# Reading a minibinder's interface with a nucleoside phosphorylase domain protein

The target was a nucleoside phosphorylase domain-containing protein from Alphaproteobacteria, and the starting design was a 67-residue minibinder with two helices. All structures and changes in binding described here were computed, not measured.

Target sequence: MRLGIVCGLRSEAAALGKVGQGAAISGADTARAYEGTRRLIAEGAEAVVSVGLAGALTRGLQAGALFLPARVVTETGEAFEAASLPGQEGTLLGSDELVVSAAHKRRLQEASGADAVDMESHAAARAASEAGLPFYVIRAISDDAGQSLPAAARGAVTPDGDVDTWRTVLRLLRRPQDLPAMLRLGQQASLGHETLRSAGRDIVLSLTGETGPQ

Starting design: DDDLERELNRAFEAFLEHYRRYQNEYDDLKDNGGSEEDIEELIRHYLPDFVHFFVHFPRLFAAYRAQ

Structure prediction before any mutation:
Amino acid sequence: MRLGIVCGLRSEAAALGKVGQGAAISGADTARAYEGTRRLIAEGAEAVVSVGLAGALTRGLQAGALFLPARVVTETGEAFEAASLPGQEGTLLGSDELVVSAAHKRRLQEASGADAVDMESHAAARAASEAGLPFYVIRAISDDAGQSLPAAARGAVTPDGDVDTWRTVLRLLRRPQDLPAMLRLGQQASLGHETLRSAGRDIVLSLTGETGPQ
Amino acid sequence: DDDLERELNRAFEAFLEHYRRYQNEYDDLKDNGGSEEDIEELIRHYLPDFVHFFVHFPRLFAAYRAQ
């Protein structure tokens, strides 16, 4: 089955190995995710798969956890049902904005009931729904529900889906006390990437009709 | 492998020591009424080293383990 894979970061697509080649990279931008998904559909995708990291909105999801939501919702009340996967459960909130503070996460969880949040799954789901295609969501948790992102991490992602290293380090040096938080976030992101590289990649391979790790 | 991991750990510890030195100098400037220009000069001296560590040792932060 030909998959249209959508990721926020180039590193997320790279975690999938060969099957992640040709993924649409949004750079954590909802509009770019939508247009990238539409392009993959026009090129012959038979299903849409949103793959990447997500921030937890509930305490039950820890960094590195595999999260396979059955539903994607938006802040405006849209809802999209994901196609069936083994171990699928829960709700993902798709947000047009980066959610940086624990207080904001709490408000979003209370308003939506969602277990996690990302910035592109609702765009991918909407494009798939418009085309009458099944969509799947495969997430790995990066930041915990009680965690706020340090300043250096905010806006570090480029439109191309890379991390702006120079700007990130510059911001960190302006707040040197943030190093422990930055190291923790980096380690959590690494755990998330490992989950994508293993369980995430295996699920994507299974959807293509290929089986097993290499 | 084990040799690569040991090298990354040594590079990471050197990074932490260099960063601790920077943080002490930064804190000294802030505590003693250093100007914004003084802070910019300090950052300019250290920034290339920290960018170099981050660029050349991308696994550096992945090897950090919470204690």

The binder lay against a largely hydrophobic, helical stretch of the target. Throughout, residues numbered up to 67 belong to the binder, and higher numbers belong to the target.

On helix 1, F12 rested against L183 and F15 against L179, while Y19, Y22, Q23 and Y26 gathered around P176. The three tyrosines also made hydrogen bonds to the target's backbone: Y19 at P176, Y22 at L173 and Y26 at R174. On helix 2, E36 and E40 formed salt bridges with R174. I43, L47, F50, V51 and F54 covered the surface running from R174 back to W166, and F61 met L183.

Each step made one or more replacements in the baseline, the best design up to that point, and was compared with it.

## The surface from W166 to P176

In step 1, Y26Q+F50M+A66Q was predicted to be unfavorable for binding the target. Q26 still lay against P176, but its backbone hydrogen bond went to L173 instead of R174, and the salt bridge from E36 to R174 disappeared. M50 kept the contact with L173, and Q66 added a hydrogen bond to E194. Trading two rings for flexible chains may have loosened the fit, although the replacements could not be judged separately. The starting design remained the baseline.

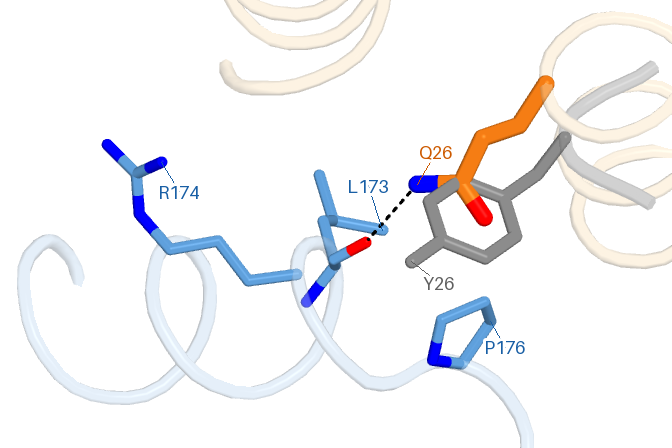
Y26Q beside target L173, R174 and P176, with the old side chain in gray, the new one in orange and the target's residues in blue. These views use one predicted model apiece and draw its polar contacts as dashes; the text follows the consensus of the predictions, so the two can differ.

In step 2, the predicted affinity of L47D+R65F fell far below the baseline. L47 had nestled among W166, V169, L170 and L173, whereas R65 only grazed Q187. The variant could not be placed reliably on the target, so its contacts were unknown. A carboxylate is costly to strip of water, and putting one against this hydrophobic patch was the likelier problem.

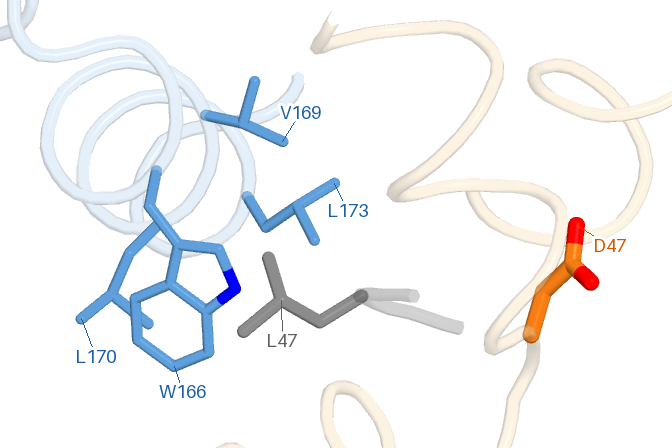
L47D with target W166, V169, L170 and L173, the variant laid onto the earlier design's pose.

In step 3, the Y26V variant was predicted to bind much more weakly than the baseline. Its placement was also uncertain, but here a single replacement was responsible. Y26 had leaned on P176 and hydrogen-bonded to the backbone of R174. Valine is short and has no polar side-chain group, so it probably could not bridge that gap, which glutamine had still managed in step 1.

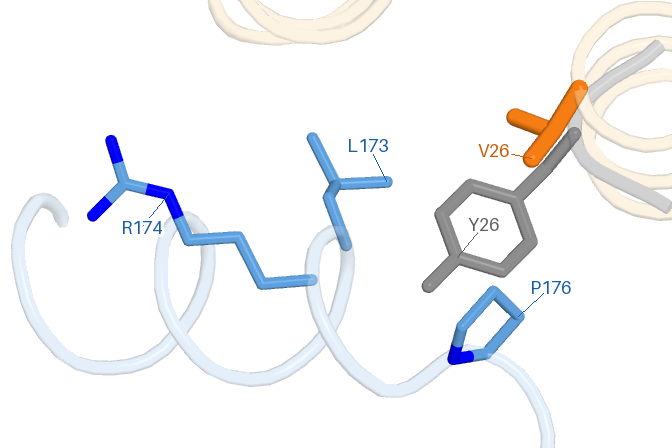
Y26V near target L173, R174 and P176.

## The flank from L179 to R197

In step 4, F12M+E36I+A62L had essentially no predicted effect on binding. The binder shifted, M12 only brushed L183 where F12 had sat firmly, and I36 gave up the salt bridge with R174. L62 gained faint contact with A189 and S190. Either the lost interactions mattered little or the changes offset one another. The baseline was kept.

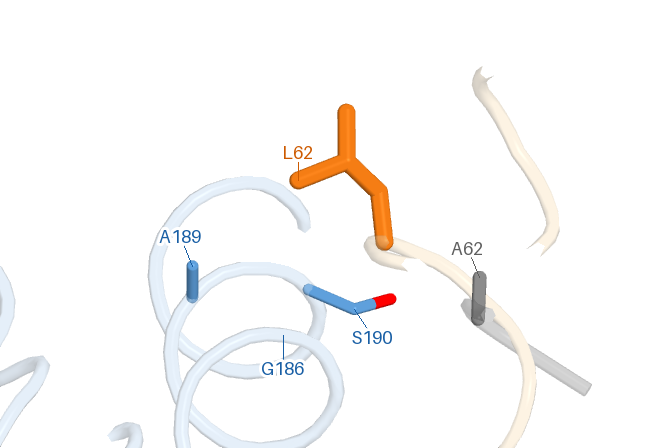
A62L near target G186, A189 and S190.

In step 5, modelled affinity declined sharply with F15I+A62Q+R65L. I15 made only glancing contact with L179 and L183, and F61 lost its hold on L183. L65 settled against L191 and E194, while Q62 skimmed S190, H193 and R197. These outlying gains apparently could not make up for thinner coverage of the target's L179 and L183.

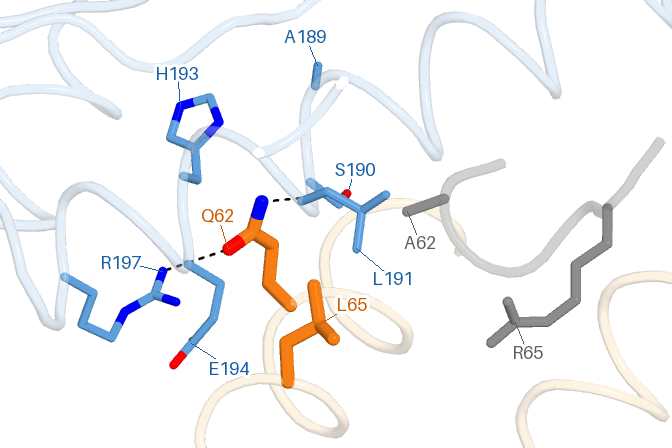
R65L and A62Q with target A189, S190, L191, H193, E194 and R197, the old binder laid onto the new pose.

## Helix 1 and the surroundings of R174

In step 6, the D31N variant was predicted to bind more tightly and became the baseline. Neither side chain, near the end of helix 1, made lasting contact with the target, so the contacts did not explain the gain. Removing a negative charge from an acidic part of the binder may have steadied its fold.

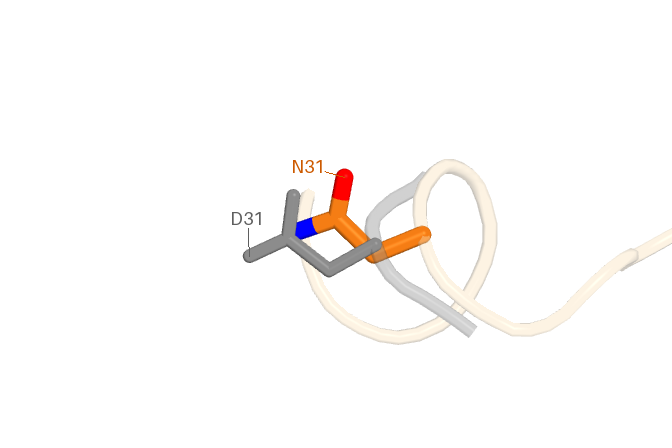
D31N, with no target residue close enough to be drawn.

In step 7, L16I+Y19N+E36R was computed to be strongly unfavorable, and no dependable binding arrangement emerged. Y19 had spanned L172, P176 and L179, a surface that a small, polar asparagine would cover poorly. E36R put a positive charge where a glutamate had paired with R174. L16 had been only lightly engaged with L179 and L183, but isoleucine's branching could have disturbed the helix. Any of these might have contributed.

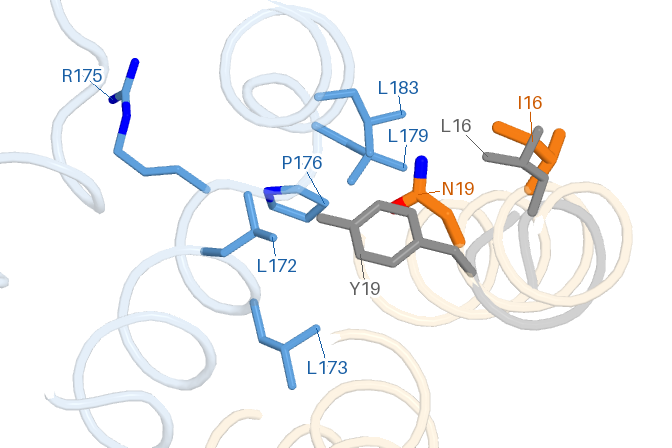
Y19N and L16I with target L172, L173, R175, P176, L179 and L183, the variant laid onto the earlier design's pose.

In step 8, predicted affinity dropped steeply with E36R+I43L, again without a trustworthy model of the complex. I43 had fitted against L173 and R174, and leucine offers the same volume in a different shape. Since the variant with neutral I36 had held level, repulsion from R174 was a more plausible cause than simple loss of the salt bridge. E36R was never tested alone, however.

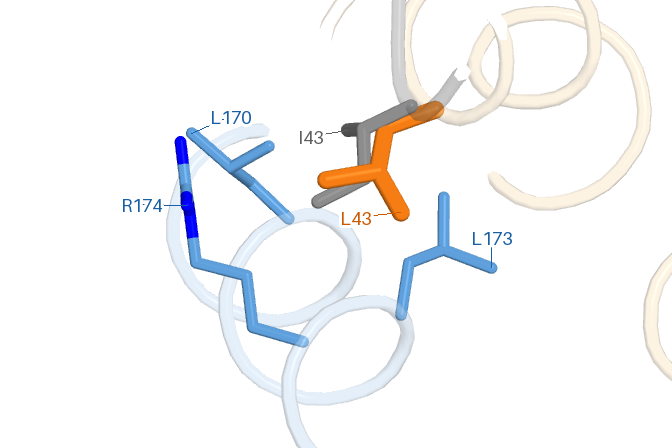
I43L near target L170, L173 and R174.

## The hydrophobic faces of both helices

In step 9, the V51P+F61I+A62Q variant was expected to bind far more weakly than the baseline. The binder moved, and P51 kept W166 but lost V169. I61 retained L183 and added G186 and Q187, while Q62 just reached S190. Proline cannot donate the backbone hydrogen bond that a helix needs, so distortion of helix 2 was a reasonable suspect.

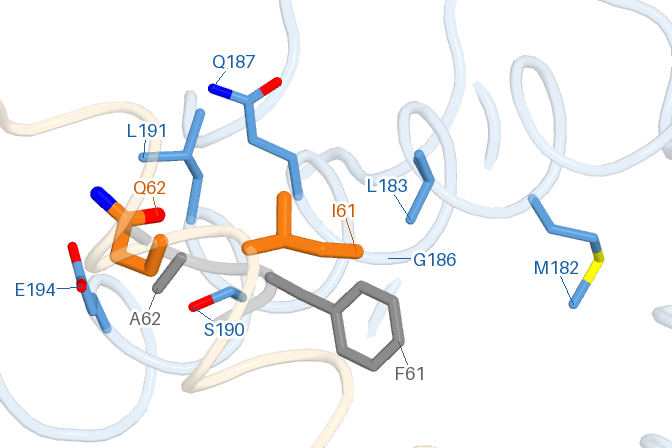
F61I and A62Q with target M182, L183, G186, Q187, S190, L191 and E194.

In step 10, Y19F+L47A was predicted to be favorable, and both replacements were carried forward. F19 gave up the hydrogen bond to the backbone of P176, but its ring covered L172, L173, P176 and L179. A47 made only light contact with the patch that L47 had filled. The binder shifted, and P48 came to rest on W166.

The smaller side chain may have let helix 2 reseat itself, though neither replacement could be credited alone. Read alongside step 2, this suggested that position 47 could tolerate losing bulk more easily than gaining a charge.

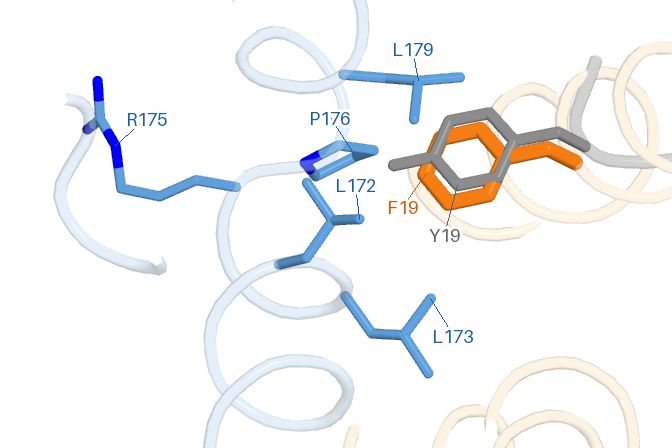
Y19F with target L172, L173, R175, P176 and L179.

In step 11, computed affinity declined from the new baseline with F50L+R65A. L50 still met L173, and as the binder shifted, A65 came against Q187, whereas R65 had lacked a steady partner. The contacts offered no clear explanation, although leucine may have filled the space beside L173 less well than the ring.

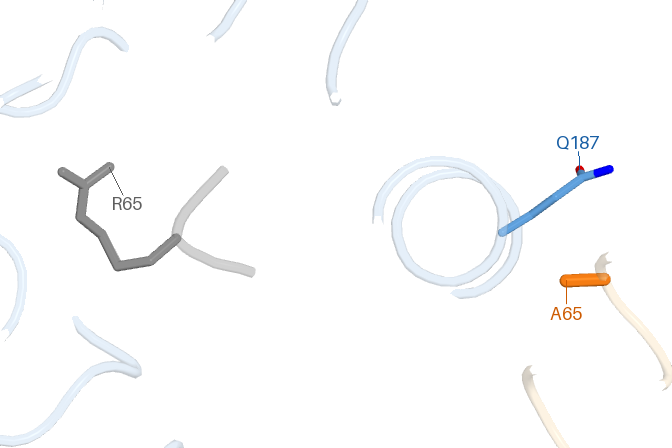
R65A near target Q187, the old binder laid onto the new pose.

In step 12, the L16I+Y22S+A62Q variant was predicted to bind much more weakly, and its position on the target was unresolved. Y22 had both hydrogen-bonded to the backbone of L173 and lain against L173 and P176. Serine keeps a hydroxyl but lacks the ring's reach and surface, making it the most evident liability. Still, L16I and A62Q had each appeared in other large declines and could not be cleared.

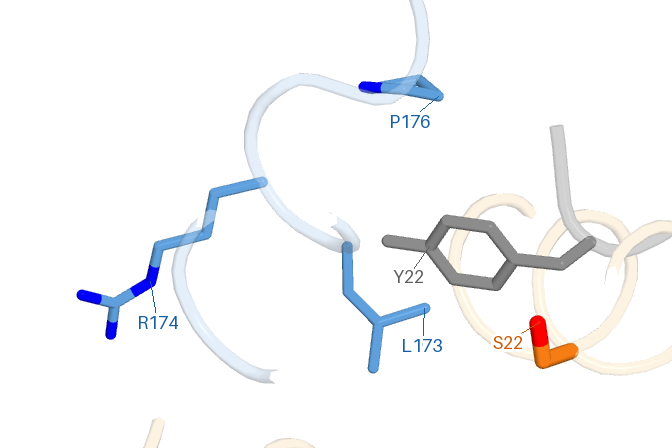
Y22S near target L173, R174 and P176.

## The edges near T165 and S190, and the binder's outer surface

In step 13, V55K+P58Q+Y64R was modelled as favorable and became the baseline. None of the old side chains had held a steady target contact. Now K55 lay against T165, Q58 brushed V163 and T165, and R64 hydrogen-bonded to S190. The binder shifted, bringing V51 to T165 and F54 to T168, but also placing R65 near the like-charged R197.

Long polar side chains suit such edges because they can touch the target while their tips stay hydrated. Removing a proline may also have regularized helix 2. The gain belonged to the three replacements together.

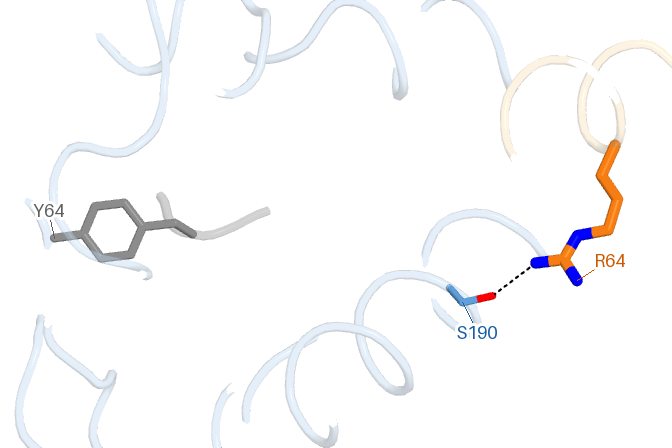
Y64R with target S190, the old binder laid onto the new pose.

In step 14, predicted affinity fell a long way with F19L+Q58M. L19 kept only L179, losing L172 and P176. M58 moved to G186, and V51 and F54 left the threonines they had just gained. New contacts from F54 to L179, F57 to L183 and F61 to Q187 evidently did not compensate. Together with step 7, this suggested that position 19 needed a broad ring, although Q58M may have shared the blame.

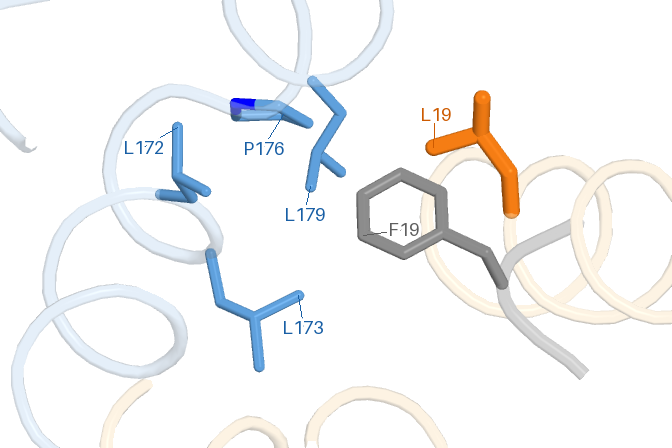
F19L with target L172, L173, P176 and L179.

In step 15, the N9R+Y46W+F50L variant was expected to bind more weakly than the baseline. Position 9 stayed clear of the target, W46 lost the faint contact with L173, and L50 kept L173 but not V169. Elsewhere, F15 left L179, F54 left T168 and R64 lost its bond to S190, while R65 gained a backbone hydrogen bond with R197. This decline, like those in steps 1 and 11, was consistent with a preference for phenylalanine at position 50.

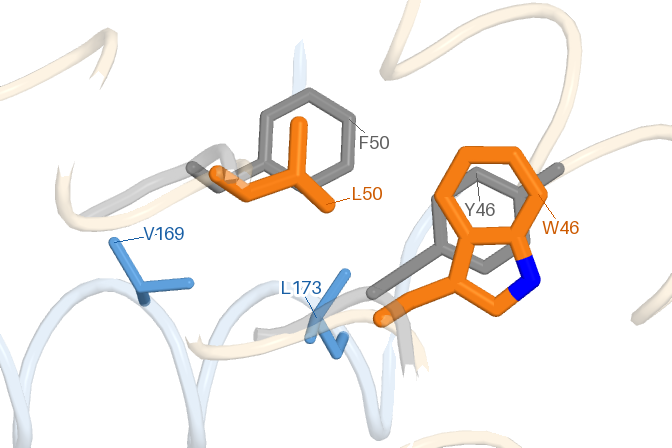
F50L and Y46W near target V169 and L173.

In step 16, E25Q+E41A+D49S had no appreciable predicted effect and was not adopted. None of these positions held a target contact before or after. The hydrogen bond from R64 to S190 vanished, hinting that it was dispensable. Removing acidic side chains was evidently not a general route to the gain seen with D31N.

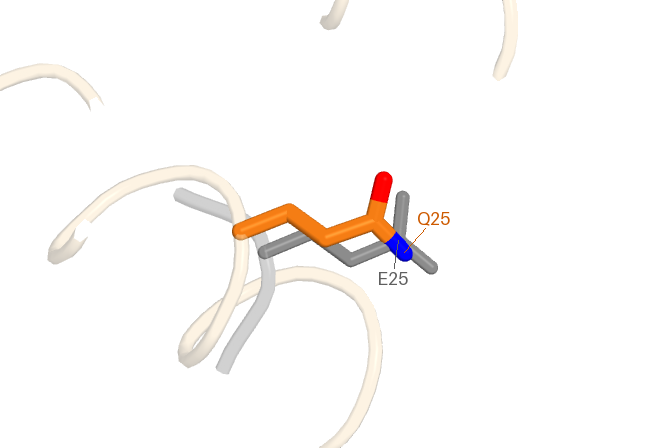
E25Q, with no target residue close enough to be drawn.

## The whole interface

The best design came from step 13 and carried Y19F+D31N+L47A+V55K+P58Q+Y64R. It was predicted to bind far better than the starting design, and its interface was modelled with confidence.

Best design: DDDLERELNRAFEAFLEHFRRYQNEYDDLKNNGGSEEDIEELIRHYAPDFVHFFKHFQRLFAARRAQ

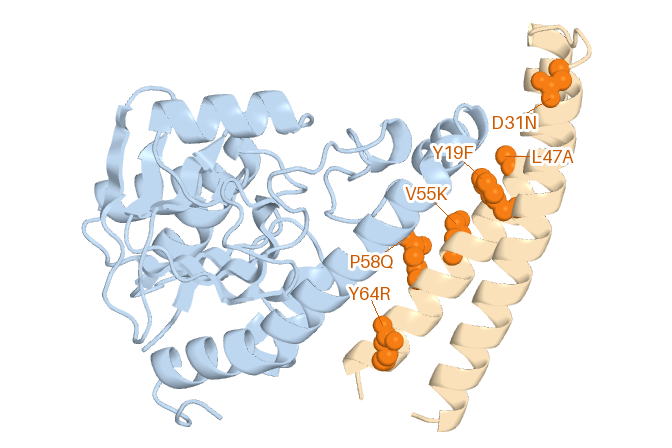
The final complex, with the target in pale blue, the binder in pale orange and the side chains that differ from the start as orange spheres.

The predictions favored aromatic coverage of the target's L172, L173, P176 and L179. That meant phenylalanine at binder positions 15, 19 and 50, and tyrosine at 22 and 26, where the hydroxyls could reach the target's backbone. Beside these, I43 met L173 and R174, while A47, P48, V51 and F54 supplied a nonpolar face for the stretch from V163 to V169. At the edges, the favored design paired E36 and E40 with R174 and offered long polar side chains toward T165 and S190.

The predictions argued against shrinking those central rings, placing a charge at 47 or a proline at 51, and facing R174 with another arginine. Most of these inferences came from combined replacements, and only Y26V and D31N were tested alone. New outlying contacts did not rescue variants that loosened their hold on the hydrophobic center.